# Fitting a nanobody to a PqqD family protein

The site on this PqqD family protein, from a Methanophagales archaeon, poses a problem of mixed chemistry. Its helices and neighbouring strands set nonpolar side chains among glutamates and glutamines, so a binder must cover greasy surface while still satisfying polar groups.

Target sequence: MAEVINKKGELAKNQDGTVVLVNEKEQAFQADEPIIAIWQMCDGTRTKEDISTIVIEQTSMTTEDAEKLVSDIIGKLKEVELVT

Starting nanobody: QVQLQESGGGLVQPGGSLRLSCAASGFSLRFATFGWFRQAPGKEREFVAASSWSGRRTNYADSVKGRFTISTDNAKNTVYLQMNSLNSGDTAVYYCAAKPGLLLDAGTEENYLYWGQGTQVTVSS

Predicted structure:
């Protein structure tokens, strides 16, 4: 069954312009635009499928590519405690 | 390195039109949201319009709905603001801004990470 995904942490921009996501343990992770975009969508109301639908619509990726990207990114975010 | 460069500002009469351009580089544009903000003398900077890179999601401040249109040209890596039916209340420095993300929570400038230098628009009576 589909789980909704809840982001944790916050987004910060370093003085040198690099962008990081900071988990609740204050560990910082560099993140590119796809990672940040997907993390922001994890607001507790969206499943992976919901997020993939938005990615397909907004980037014109194939369904297969979008689902893989979203699944891979959610997996990484879970590993570093940036989503639950 | 992310860069945003505005152009197209100038002097225009009330009721006139003007199109602003914002050339963007240095990040994955297709996973970004672009916004226009403006700041009149002595006032706080305010939201004008936002768009995803695809152009399929847009949002406008109430004061400009129906008069302003945000758009993108993916081939030129450029974001536009078409401003019609201009009045003196539209006089301001206009800033192009960008943030990573596909959701248009566009009313809060704190979420925008990258900013251009601004272009002056003056509507003279």
């Amino acid at each position: 069954m589909a789980e909704v995904i809840n982001k944790k942490g916050e987004l910060a921009k370093n003085q040198d312009g690099t962008v990081v996501l900071v988990n609740e343990k204050e560990q910082a992770f560099q993140a590119d635009e796809p990672i940040i975009a997907i993390w922001q969508m994890c607001d507790g109301t969206r499943t992976k499928e919901d997020i993939s639908t938005i990615v397909i619509e907004q980037t014109s990726m194939t369904t297969e590519d979008a689902e893989k990207l979203v699944s891979d990114i959610i997996g990484k975010l879970k590993e570093v405690e940036l989503v639950t | 390195q992310v860069q945003l460069q505005e152009s197209g500002g100038g002097l225009v009469q009330p009721g006139g039109s003007l199109r602003l351009s914002c050339a963007a580089s240095g990040f994955s544009l297709r996973f970004a949201t672009f916004g226009w903000f403006r700041q009149a003398p002595g006032k706080e900077r305010e939201f004008v319009a936002a768009s995803s890179w695809s152009g399929r999601r847009t949002n406008y401040a109430d004061s400009v709905k129906g008069r302003f249109t945000i758009s993108t040209d993916n081939a030129k890596n450029t974001v536009y603001l078409q401003m019609n039916s201009l009045n003196s209340g539209d006089t301001a420095v206009y800033y192009c801004a960008a943030k990573p993300g596909l959701l248009l929570d566009a009313g809060t400038e704190e979420n925008y990470l990258y900013w251009g230098q601004g272009t002056q628009v003056t509507v003279s009576s």

All structures and binding outcomes here are computational estimates, and none has been measured. Numbering is sequential along each chain and follows no antibody scheme. Mutations are always in the nanobody, and each variant is compared with the working design, the best so far.

## 1. Ser52Arg + Arg57His + Pro100Arg

In CDR2, Ser52 hydrogen-bonds to target Gln58, and Arg57 forms a salt bridge with target Glu57. Pro100 in CDR3 rests against target Glu33 and Ile36. Together, the mutations probably impair binding severely. No reliable pose emerges, and the blame cannot be divided among them.

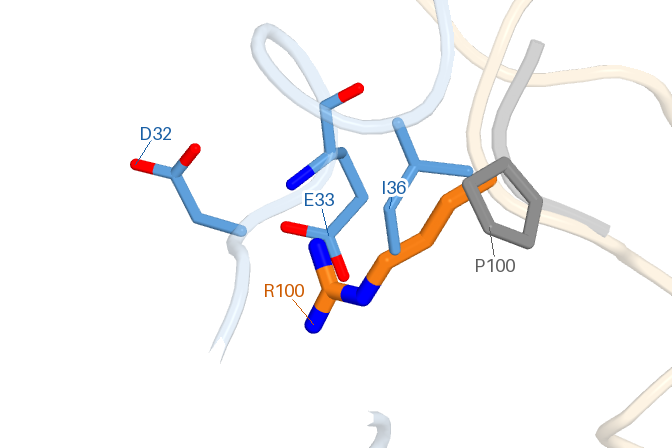
Pro100Arg laid onto the earlier pose near target Glu33 and Ile36, with the old side chain gray, the new one orange and the target blue. Each close-up shows one of several predicted models, with close polar atoms joined by dashes; the description keeps to bonds found in a majority of the models.

## 2. Leu102Arg

Leu102 in CDR3 sits against target Met41, Val55 and Gln58. The predicted outcome is a large loss, with no dependable placement of the nanobody. A long, charged side chain likely suits this mostly nonpolar patch poorly.

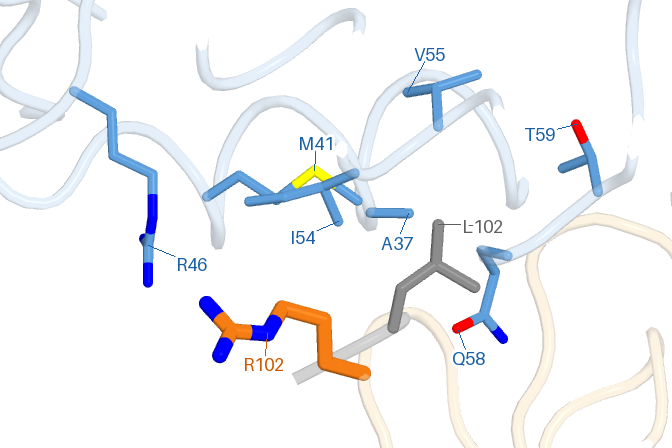
Leu102Arg with target Met41, Val55 and Gln58.

## 3. Leu103Lys

Neighbouring Leu103 touches target Met41. With lysine in place, modelled binding falls. Lys103 finds no lasting partner, and the Ser52 hydrogen bond, the Arg57 salt bridge and Leu102's contact with target Val55 all go. The change appears to unsettle more than its own loop.

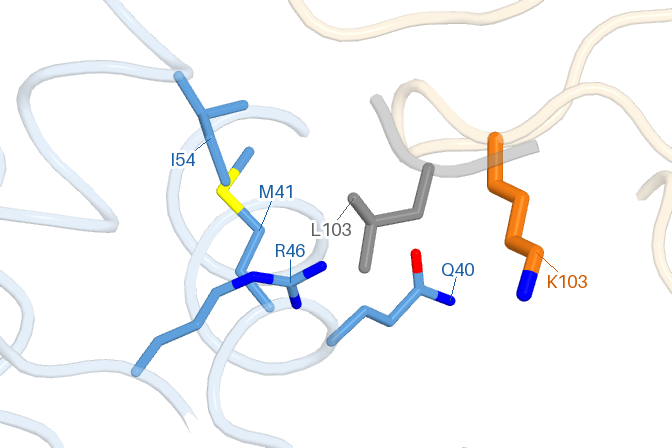
Leu103Lys with target Met41 and Arg46.

## 4. Pro100Lys + Gly101Leu + Leu113Asp

In CDR3, Pro100 meets target Glu33 and Ile36, and Gly101 grazes target Ala37 and Gln40. Leu113 lies against target Val19, its backbone hydrogen-bonded to target Lys13. This variant is probably a much worse binder. Its pose is uncertain, and new charges or added bulk could each be responsible.

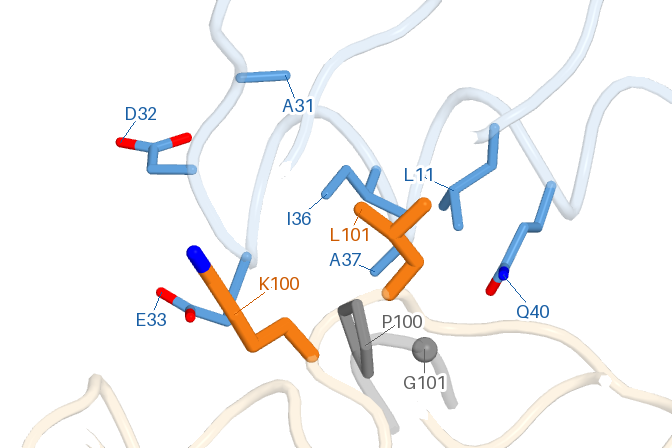
Pro100Lys and Gly101Leu laid onto the earlier pose near target Glu33, Ile36 and Ala37.

## 5. Phe31Val + Gly101His + Leu102Ser

Phe31 in CDR1 spans target Glu33, Pro34, Val55, Thr59 and Leu69. Gly101 barely reaches the target, while Leu102 covers its Met41, Val55 and Gln58. The combination sharply decreases predicted affinity and yields no credible complex. Shrinking two hydrophobic side chains is a plausible cause, though His101 may contribute.

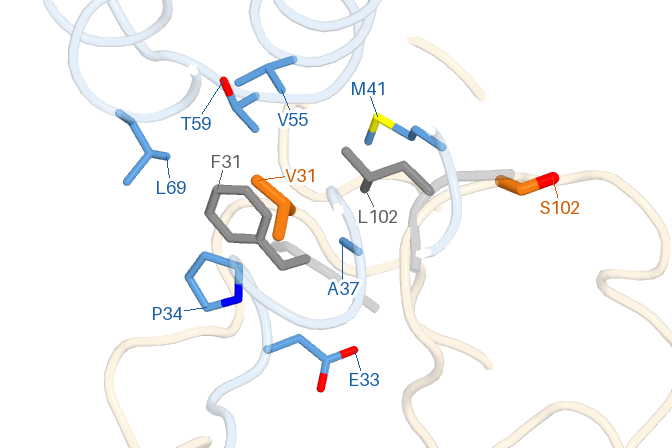
Phe31Val and Leu102Ser with target Pro34, Met41 and Val55.

## 6. Leu103Met

Methionine replaces the leucine touching target Met41. Computed affinity is essentially unchanged, and the working design stays. Met103 makes no persistent contact, and Leu102 loses target Val55. Compared with lysine, an uncharged side chain seems easier to accommodate here.

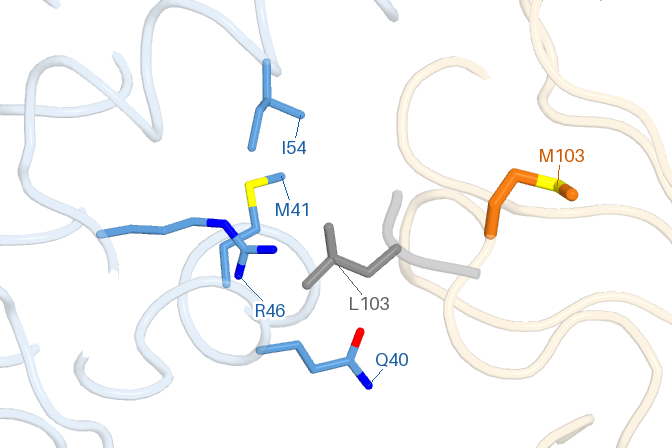
Leu103Met with target Met41 and Ile54.

## 7. Ser28Thr + Leu102His + Leu103Ile

Ser28 in CDR1 touches target Glu33 and hydrogen-bonds to it through the backbone. Both leucines contact target Met41, and Leu102 also meets target Val55 and Gln58. These mutations probably impair binding.

Thr28 keeps the bond and reaches target Pro34, but His102 shifts to target Ile54 and Ile103 only brushes target Gln58. That glutamine now bonds to the nanobody's Ala32, Thr33 and Gly101 instead of Ser52. The rearrangement apparently fails to replace the leucines' packing.

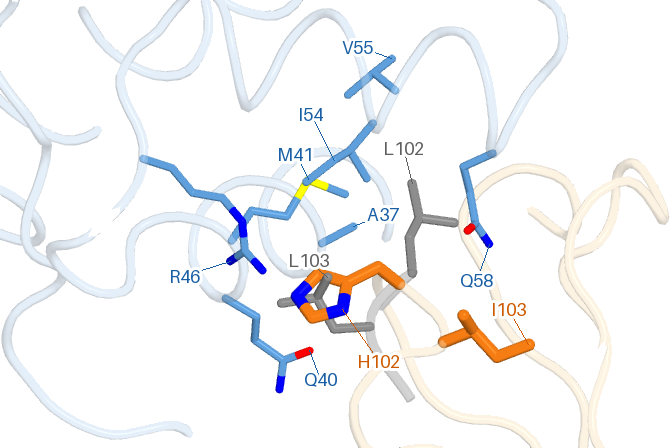
Leu102His and Leu103Ile with target Met41, Ile54 and Gln58.

## 8. Ser54Leu

Ser54 in CDR2 touches and hydrogen-bonds to target Gln58. The predicted outcome is a gain, and Leu54 enters the working design. It lies across target Gln58, Thr59 and Ser60, while Leu103 picks up target Ile54. Broader packing may offset the lost bond.

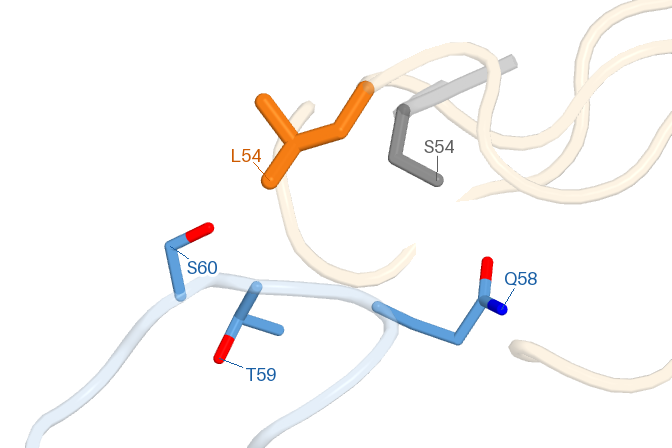
Ser54Leu with target Gln58, Thr59 and Ser60.

## 9. Ser52Thr

Ser52 offers its hydroxyl to target Gln58. With threonine in place, modelled binding rises, and the mutation is kept. Thr52 preserves the hydrogen bond and also packs against the glutamine, presumably through its extra methyl group.

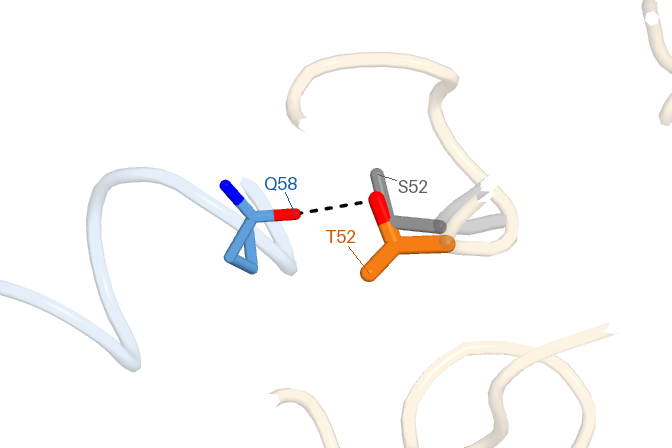
Ser52Thr with target Gln58.

## 10. Phe27Asp + Arg56His + Arg57Lys

Phe27 in CDR1 leans on target Glu33. Arg56 hydrogen-bonds to target Ser60 and the backbone of target Glu57, whose side chain pairs with Arg57. This variant is probably a worse binder.

Asp27 has no stable contact, and Ser28 loses its bond to target Glu33. His56 retains only the backbone bond, and Lys57 forms no salt bridge. Any of these losses could matter.

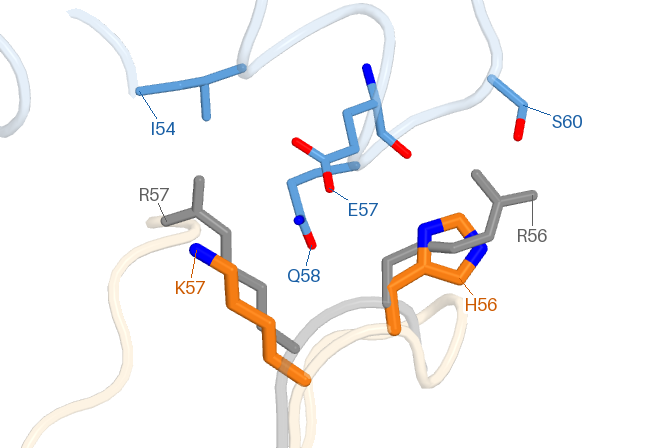
Arg56His and Arg57Lys with target Glu57, Gln58 and Ser60.

## 11. Leu54Ser

Leu54, now alongside Thr52, rests on target Thr59. Restoring serine does not appreciably alter predicted affinity, so Leu54 stays. Ser54 regains its bond to target Gln58, while Arg56 loses its bond to target Ser60. With Thr52 present, packing and hydrogen bonding at position 54 seem about equally useful.

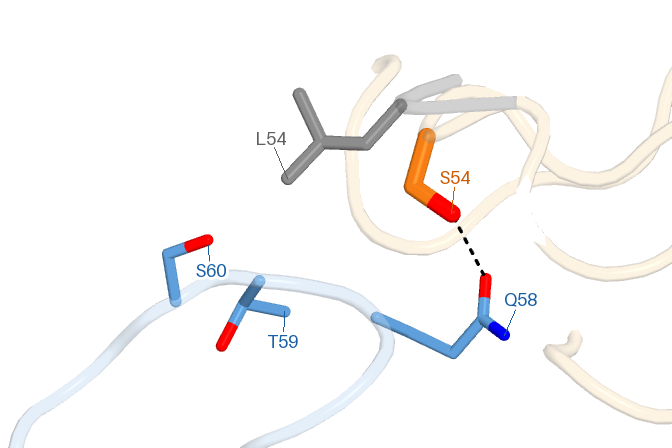
Leu54Ser with target Gln58, Thr59 and Ser60.

## 12. Phe27Ser

This time only the ring against target Glu33 is replaced. Computed affinity is reduced. Ser27 makes no lasting contact, and Ser28's backbone bond disappears, as it does alongside Asp27. New contacts elsewhere, including one from Gln1 to target Glu33, do not compensate. The ring may hold CDR1 in position.

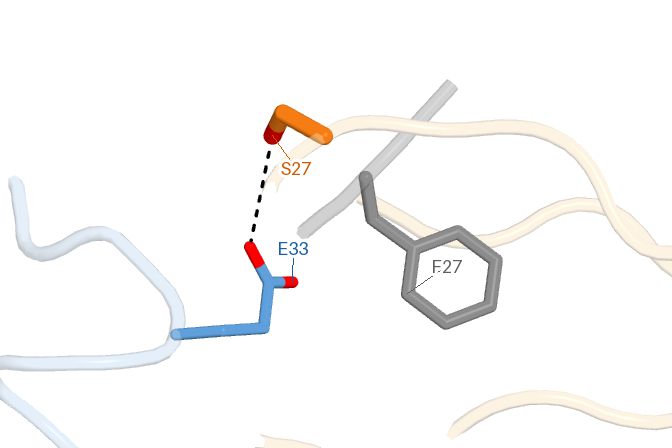
Phe27Ser with target Glu33.

## 13. Tyr114Phe

Tyr114 in CDR3 only skims target Lys13, Val19 and Glu33. Removing its hydroxyl probably impairs binding. Phe114 settles against target Val19 and Arg30 gains contact with target Thr59, so the contacts do not explain the decline.

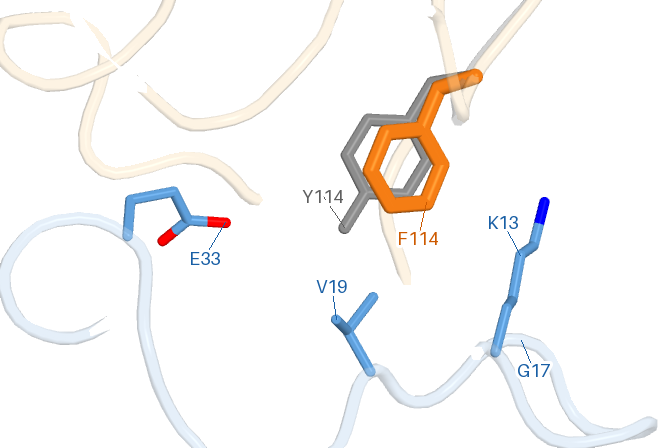
Tyr114Phe with target Lys13, Val19 and Glu33.

## 14. Ser28Thr + Arg30Gly + Leu54Ser

Ser28 bonds to target Glu33, Arg30 in CDR1 now just grazes target Gln58, Thr59 and Met61, and Leu54 touches target Thr59. The predicted outcome is a gain, and all three mutations carry forward.

Thr28 keeps the backbone bond and adds target Pro34, Gly30 remains peripheral, and Ser54 again bonds to target Gln58. Since Leu54Ser alone is neutral, the benefit likely involves CDR1, though neither mutation there is isolated.

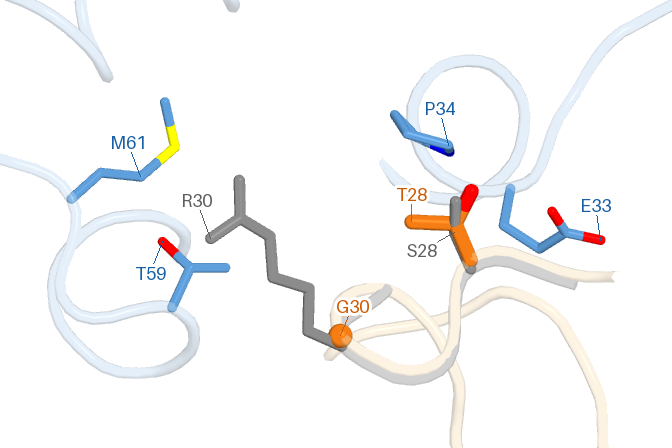
Ser28Thr and Arg30Gly with target Glu33, Pro34 and Thr59.

## 15. Leu102His

Leu102 now nestles against target Ile54, Val55 and Gln58. With histidine in place, modelled binding falls steeply and no convincing pose remains. A polar ring seems a poor substitute for leucine here, consistent with variant 7.

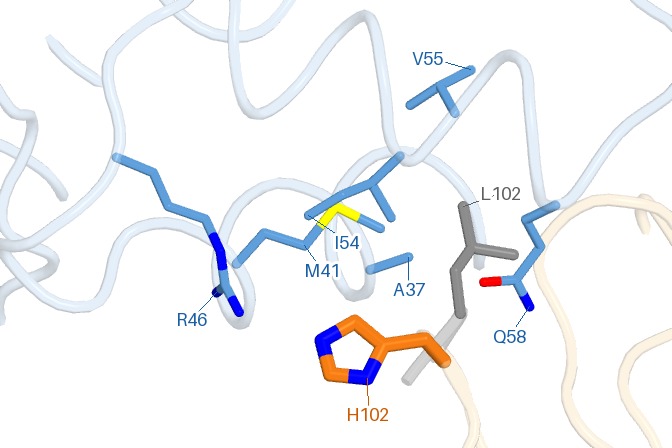
Leu102His with target Ile54, Val55 and Gln58.

## 16. Gly30Pro + Phe31Tyr + Ser54Asn

Gly30 lies at the edge of the interface, Phe31 reaches as far as target Val55 and Leu69, and Ser54 bonds to target Gln58. This variant is probably a much worse binder.

Pro30 stays peripheral, Tyr31 loses target Val55 and Leu69, and Asn54 bonds to the backbone of target Glu57 instead. Thr28's bond and some CDR3 packing also go. A hydroxyl may be unwelcome in the ring's nonpolar surroundings, but the other mutations could share the blame.

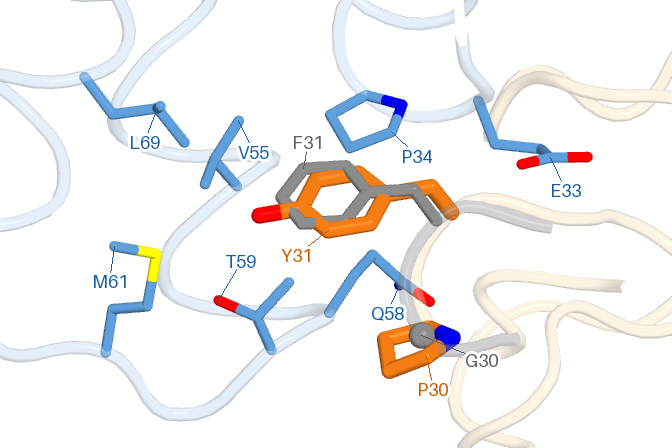
Phe31Tyr and Gly30Pro with target Val55, Thr59 and Leu69.

## 17. Tyr114Gly

In the working design, Tyr114 now hydrogen-bonds to target Glu33. Removing the side chain decreases predicted affinity. Gly114 has no regular partner, and Leu113 loses contact with target Leu11. Phenylalanine and glycine both lack the hydroxyl, which suggests that this group matters.

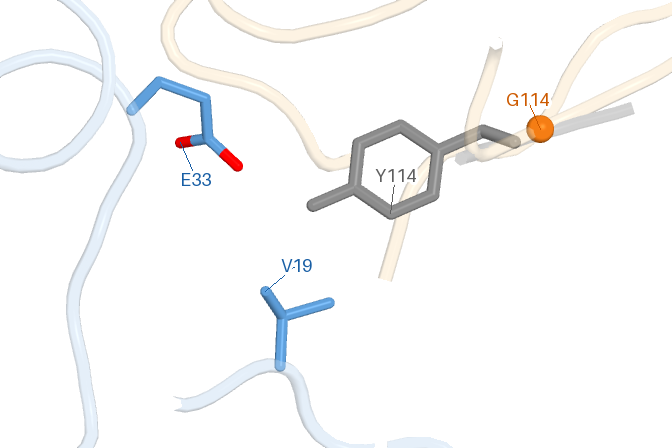
Tyr114Gly with target Val19 and Glu33.

## 18. Thr52Ser + Pro100Arg + Leu102Met

Thr52 bonds to target Gln58, Pro100 meets target Glu33 and Ile36, and Leu102 covers target Ile54, Val55 and Gln58. Computed affinity is greatly reduced, with no trustworthy pose. Every variant replacing Pro100 fares badly, perhaps because proline shapes the loop, but each also carries other mutations.

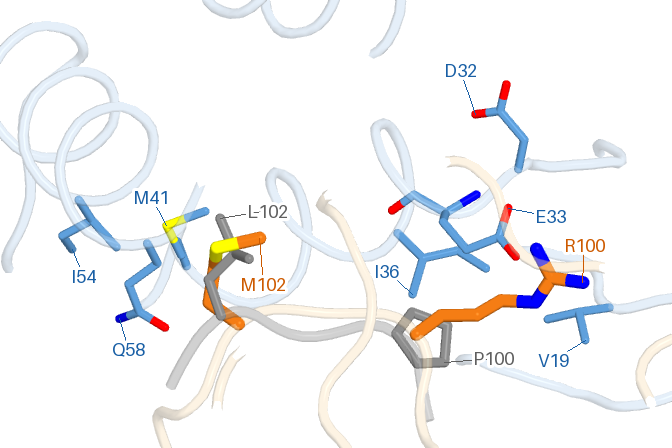
Leu102Met and Pro100Arg with target Glu33, Ile36 and Ile54.

## 19. Thr28Gly

Thr28 touches target Glu33 and Pro34 and bonds to the former through its backbone. Glycine probably impairs binding severely. Gly28 barely reaches target Glu33, and the bond is gone. The side chain likely both supplies packing and steadies the backbone.

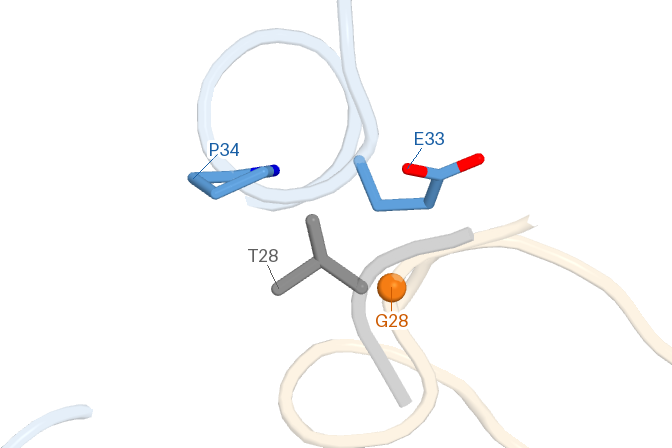
Thr28Gly with target Glu33 and Pro34.

## What the predictions favor

The best design overall is variant 14, which differs from the start by Ser28Thr + Arg30Gly + Ser52Thr. It is predicted to bind far better, with a confidently modelled interface.

Final nanobody: QVQLQESGGGLVQPGGSLRLSCAASGFTLGFATFGWFRQAPGKEREFVAASTWSGRRTNYADSVKGRFTISTDNAKNTVYLQMNSLNSGDTAVYYCAAKPGLLLDAGTEENYLYWGQGTQVTVSS

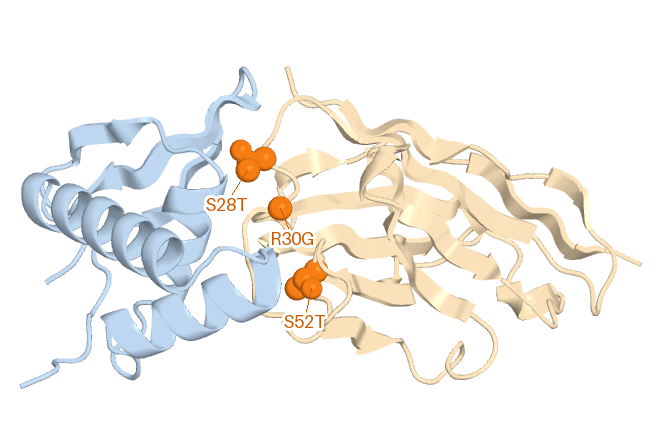
The final complex, with the target pale blue, the nanobody pale orange and side chains that differ from the start as orange spheres.

The predictions favor hydrophobic side chains on the target's helices: Leu102 against target Ile54 and Val55, and probably Phe31 against target Pro34, Val55 and Leu69. Position 103 accepts leucine or methionine. Pro100 and Leu113 are best retained, although neither is tested alone.

Around target Glu33, the models prefer Phe27 for packing, Thr28 for packing and a backbone bond, and Tyr114 for its hydroxyl. Target Gln58 suits threonine at 52, with serine or leucine at 54. Arg56 and Arg57 hold target Glu57, while position 30 appears to need no side chain.

The changes to avoid are arginine or histidine at 102, lysine at 103, small polar residues at 27, glycine at 28 and loss of the tyrosine at 114.